The target is a bacterial thioredoxin: MMSTFIETEDTKFAENIKKDTGLALVLFKSEWCPSCKRLWPVAEKISNDYKNKVNFFWTDASKNLKIATEYGVLAIPTLILFKGGIEKARNIGYLTENDLRAFIDKNA

The starting binder is a nanobody (VHH), numbered sequentially along its chain: QVQLQESGGGLVQAGGSLRLSCAASGSNISGAAAGWYRQAPGKQREFVAISNSELTDYAGSVKGRFTISRDNAKNTVYLQMNSLEPEDTAVYYCNVLFNGRFYWGQGTQVTVSA

Predicted structure:
């Protein structure tokens, strides 16, 4: 199954996101989370539509506690948009396709 | 809202066993993912074990020695720790992922002497 999302983790986050000079969207999720399962196909579709404009990452928030703690992620799914390695915006919980597009467009 | 209370920690000699309990109140957590984490002095809190009704996973360092289980009638999650080593010394925390939110207990100290 092909996906434009790249997995990041505690040891890779600085290289993947903090040193990125462009836009990065990080999805905090877990395979243990039903609402994350609802969001995933929406996020995959959007990632394909934006693949040359935004770099897409996901991380398992149940296992990557350093990142989750650093950014205060207390609930999942959570999307955080970074620009030049700096957090610009976040969304907590499920988003429809249209709302996710608006989230990216408004904050890009 | 979920409230979690750990118990069962203590001092034990290397090679010994302990069973930790995590009693949940406020909501029925059957079916929710629940896990155990630990933090040794001067180190970051790290994953130990997690399970729900279908899946179970362990950190490599504890696989084969630790077993997570639950008793849904008691709304309680357990961690059976066998063949304990001094490196297992840490504060152990229970965690539940309920309705998309992480809830944490206060921790229970486990100290393993050589």

The site on the target comprises the loop residues E31, W32, C33, A61, S62, K63, L74, A75 and I76, with P34, S35, K37 and L65 in helices. At the start, the binder's A33, I50, N52, L55, D57 and L97 surround target W32. CDR3 makes backbone hydrogen bonds to target L74 and I76, while the framework meets target S62, K63 and L65. All structures and binding outcomes here are computed, not measured.

The first candidate, L97Y+G100Y, is predicted to bind far worse than the start. In CDR3, L97 lies against target W32, C33 and I76, and the backbone of G100 hydrogen-bonds to I76. With the tyrosines, no reliable docking emerges. The rings may crowd this region, though their effects cannot be separated.

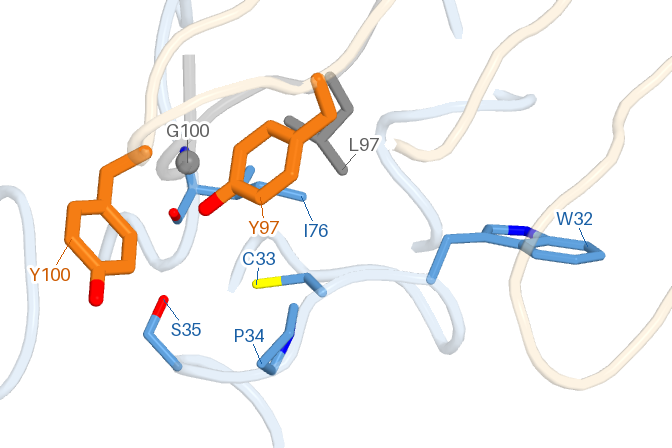
L97Y+G100Y laid onto the earlier pose near target W32, C33 and I76, with old side chains gray, new ones orange and target residues blue. Each close-up shows one of several predicted models, with close polar atoms joined by dashes; the discussion ignores those that don't recur across predictions.

S51V, in CDR2, is strongly disfavored by the calculation. The serine only grazes target W32, and the valine variant has no dependable pose. So slight a contact does not explain the loss, which may instead reflect the shape of the loop.

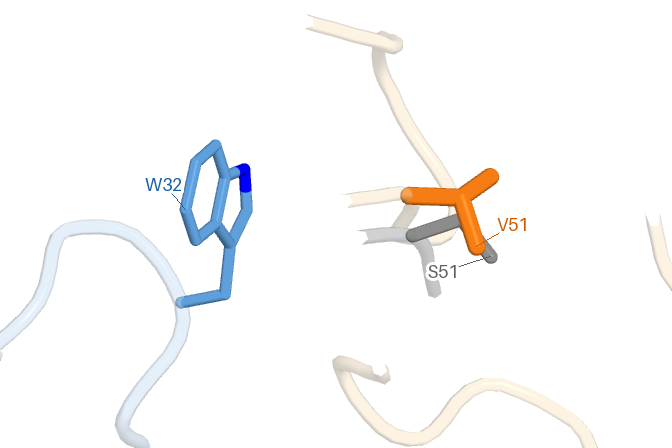
S51V beside target W32.

With F102W, computed binding goes down. This CDR3 phenylalanine rests against target A61, L74 and I76, and its backbone hydrogen-bonds to L74. Tryptophan keeps that bond and the I76 contact but trades A61 and L74 packing for S62, suggesting that the larger ring fits this mostly nonpolar patch less well.

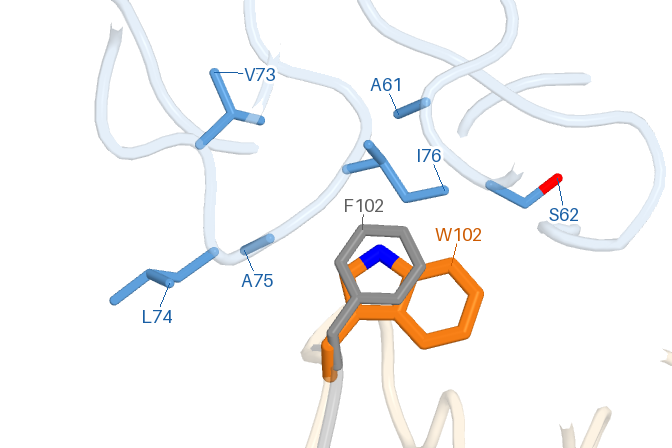
F102W among target A61, S62, L74 and I76.

The CDR2 pair I50V+T56N is predicted to be highly damaging. I50 sits against target W32, which T56 only brushes. The variant cannot be placed with confidence, and this candidate alone does not show which edit is responsible.

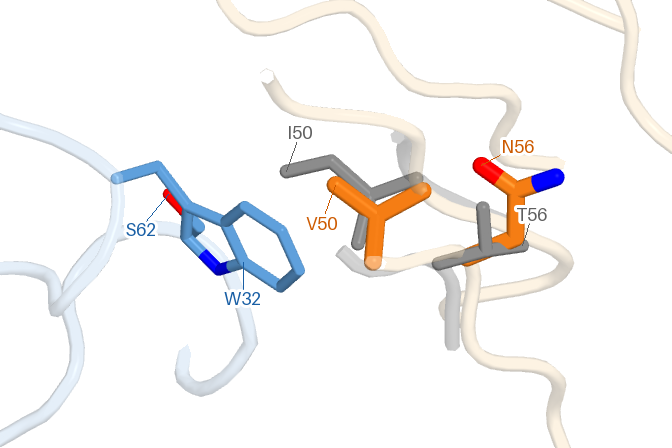
I50V+T56N laid onto the earlier pose near target W32 and S62.

L97M+F102W sends computed binding sharply down. The original side chains together cover a hydrophobic stretch including target W32, L74 and I76, and with both replaced the docking becomes uncertain. F102W alone costs less, so flexible methionine may be a poor substitute for branched leucine, at least beside that tryptophan.

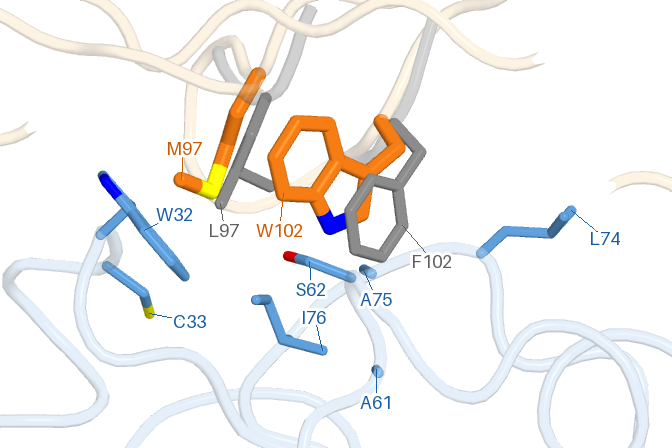
L97M+F102W near target W32, C33, L74 and I76.

R101S, in CDR3, is predicted to bind worse. The arginine makes only glancing contact with target L74 and A75, yet the serine variant yields no trustworthy pose. The contacts leave this unexplained.

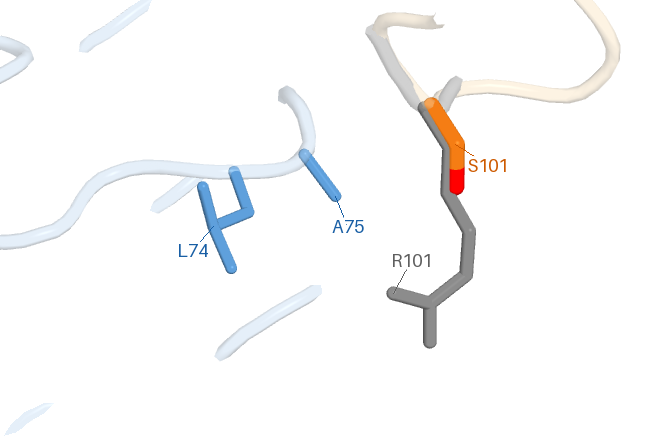
R101S beside target L74 and A75.

On its own, I50V is predicted to be severely deleterious. Isoleucine reaches target W32, whereas with valine, one carbon shorter, the binder finds no settled position. This edit suffices for a large loss without T56N, and suggests that position 50 needs enough reach to cover the indole.

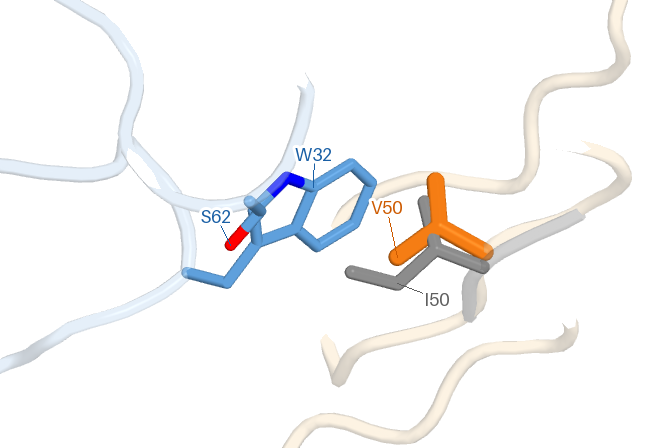
I50V laid onto the earlier pose near target W32 and S62.

The calculation heavily disfavors N52F. The small, polar N52 of CDR2 also borders target W32, and phenylalanine leaves the complex poorly defined. Aromatic rings often pair well with tryptophan, but there may be no room for one here.

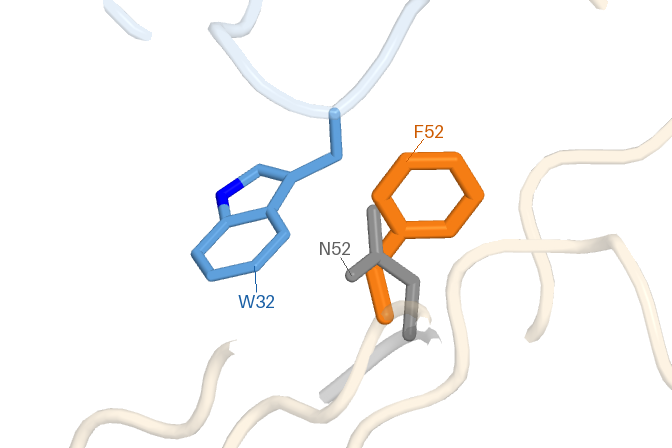
N52F laid onto the earlier pose beside target W32.

G100D is predicted to be advantageous. Aspartate preserves glycine's backbone hydrogen bond to target I76 and adds a hydrogen bond to target S35. A short carboxylate is a good acceptor for a serine hydroxyl, which plausibly explains the gain. This candidate becomes the current lead.

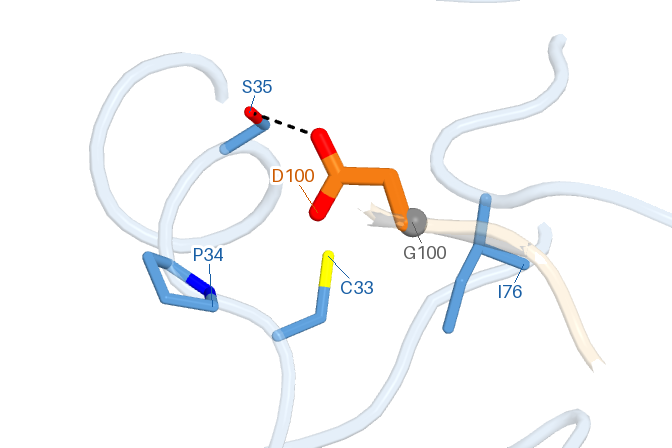
G100D near target P34, S35 and I76.

Added to that lead, N52W is predicted to bind much worse. Asparagine's contact with target W32 gives way to an unreliable docking, as it does with phenylalanine. The result again points to limited space at position 52.

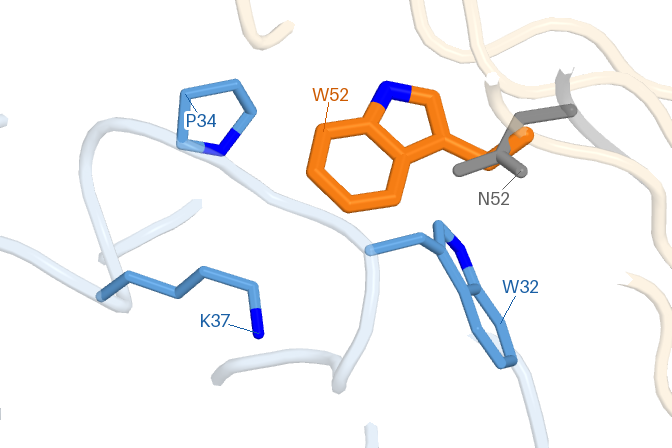
N52W near target W32, P34 and K37.

Computed binding goes up with L55K, in CDR2. Like leucine, lysine lies against target W32, but it also forms a salt bridge with target E31. Its hydrocarbon stem and charged tip seem well suited to an aromatic residue with an acidic neighbor. The gain comes even though binder D57 now sits near the like charge of E31. The current lead becomes L55K+G100D.

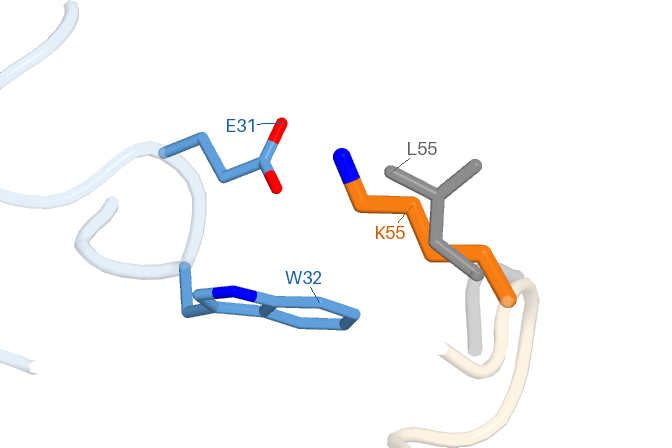
L55K beside target E31 and W32.

N52Y+D100S is predicted to be very damaging. Y52 still touches target W32, and S100 keeps the hydrogen bonds to target S35 and I76 while adding another to the I76 backbone. However, the salt bridge from binder K55 to target E31 disappears. A ring at 52 may displace CDR2, consistent with the other aromatics tried there, but the serine's share is unknown.

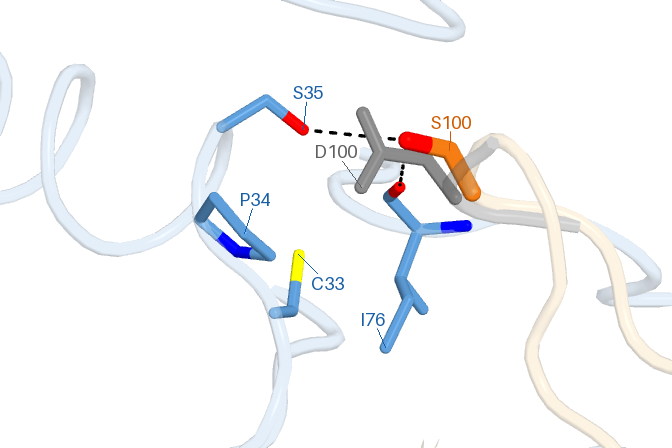
The D100S edit near target P34, S35 and I76.

A32S+I50Y is favored by the calculation. Binder position 32, in CDR1, makes no lasting target contact as either residue. Y50 takes over isoleucine's contact with target W32, binder D57 regains contact with that indole, and F102 now also meets target S62. Broader coverage of W32 by tyrosine is a plausible cause, although neither edit is tested alone. Both pass into the current lead, A32S+I50Y+L55K+G100D.

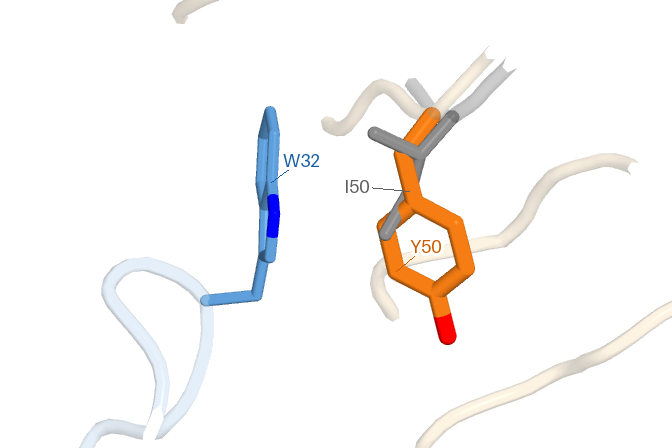
The I50Y edit beside target W32.

In this new background, F102W is predicted to bind worse. Tryptophan retains target A61, I76 and the backbone bond to L74, and gains packing with V73 and L74. It gives up S62, and binder W104 loses its contact with target L65. The bigger ring may shift the neighboring framework, and in both backgrounds phenylalanine is preferred.

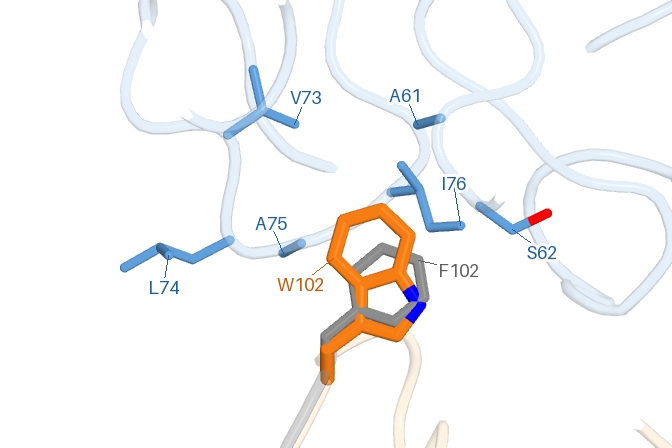
F102W among target A61, S62, V73, L74 and I76.

For Y50I+K55I, computed binding falls steeply. The restored I50 still contacts target W32. Isoleucine at 55 only skims target E31 and W32, losing both lysine's packing and its salt bridge. Relief of the like-charge pairings, binder K55 with target K37 and binder D57 with target E31, does not compensate. The lost lysine contacts probably matter, but removing the tyrosine may contribute too.

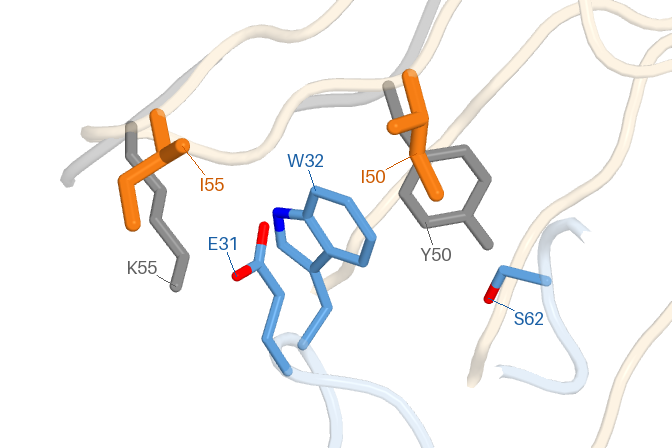
Y50I+K55I near target E31, W32 and S62.

A33W, in CDR1, is predicted to be strongly deleterious. The alanine's methyl group sits directly against target W32, and with tryptophan there is no credible pose. The binder's own indole probably fills space that the target's needs.

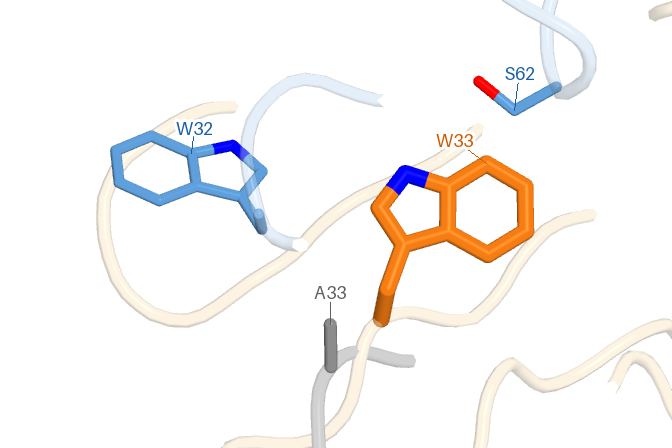
A33W near target W32 and S62.

D57W is predicted to bind far worse. This CDR2 aspartate touches target W32 and forms a salt bridge with target K63. Tryptophan loses both, instead lying against target E31 and hydrogen-bonding to it. Binder K55 also loses its packing with E31 and W32, while D100 gains some with target I76. The K63 pairing and the arrangement around W32 appear to be worth more than removing the repulsion with E31.

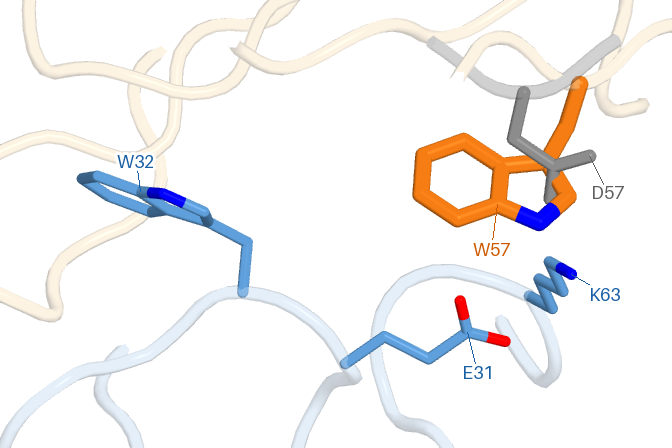
D57W near target E31, W32 and K63.

N28D+N99D is predicted to be neutral. Neither position, in CDR1 and CDR3 respectively, holds a persistent target contact before or after, so the new charges seem to have little to act on. The current lead is unchanged.

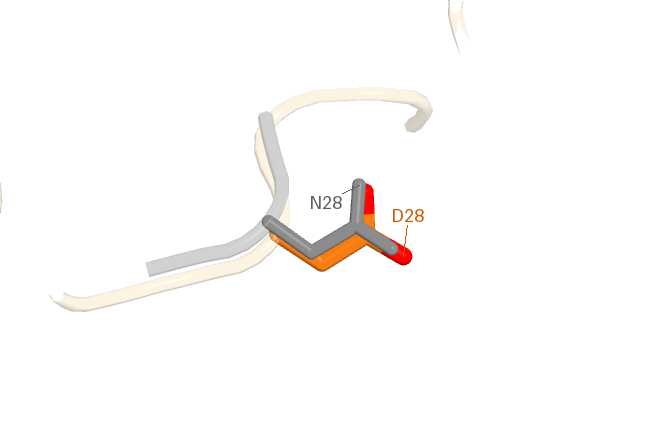
The N28D edit, with no target residue close enough to be drawn.

The best design overall is A32S+I50Y+L55K+G100D, which has a confidently modelled interface and is predicted to bind far better than the start: QVQLQESGGGLVQAGGSLRLSCAASGSNISGSAAGWYRQAPGKQREFVAYSNSEKTDYAGSVKGRFTISRDNAKNTVYLQMNSLEPEDTAVYYCNVLFNDRFYWGQGTQVTVSA

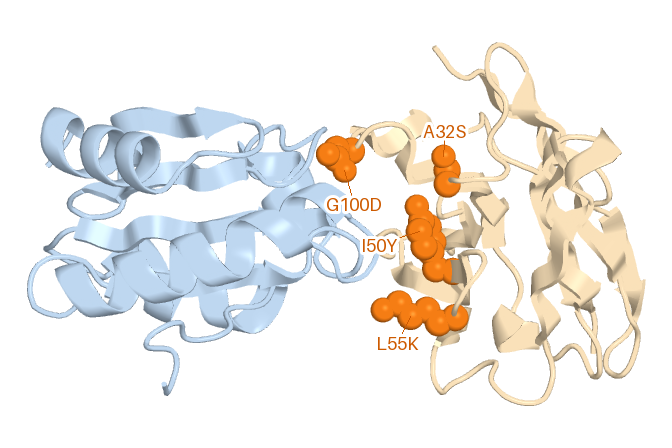
The final complex, with the target pale blue, the binder pale orange and side chains that differ from the start as orange spheres.

The predictions favor a binder that fits closely around target W32, using a small A33, a compact N52, L97 and a side chain longer than valine at 50. Tyrosine serves best there, with the caveat that it arrives together with A32S. Around this center they favor matched polar partners: binder K55 for target E31, D57 for target K63 and D100 for target S35. CDR3 holds backbone hydrogen bonds to target L74 and I76, with phenylalanine preferred at 102. Framework Y37, R45, F47 and W104 cover target S62, K63 and L65 in the final model, but are not varied.

The calculations argue against aromatics at 52, tryptophan at 33, 57 or 102, valine at 50 or 51, and serine at 101. Replacements for L97 also fare badly, though they are tried only in pairs. Overall, the predictions favor snug packing around target W32 and complementary polar groups at its edges over added bulk.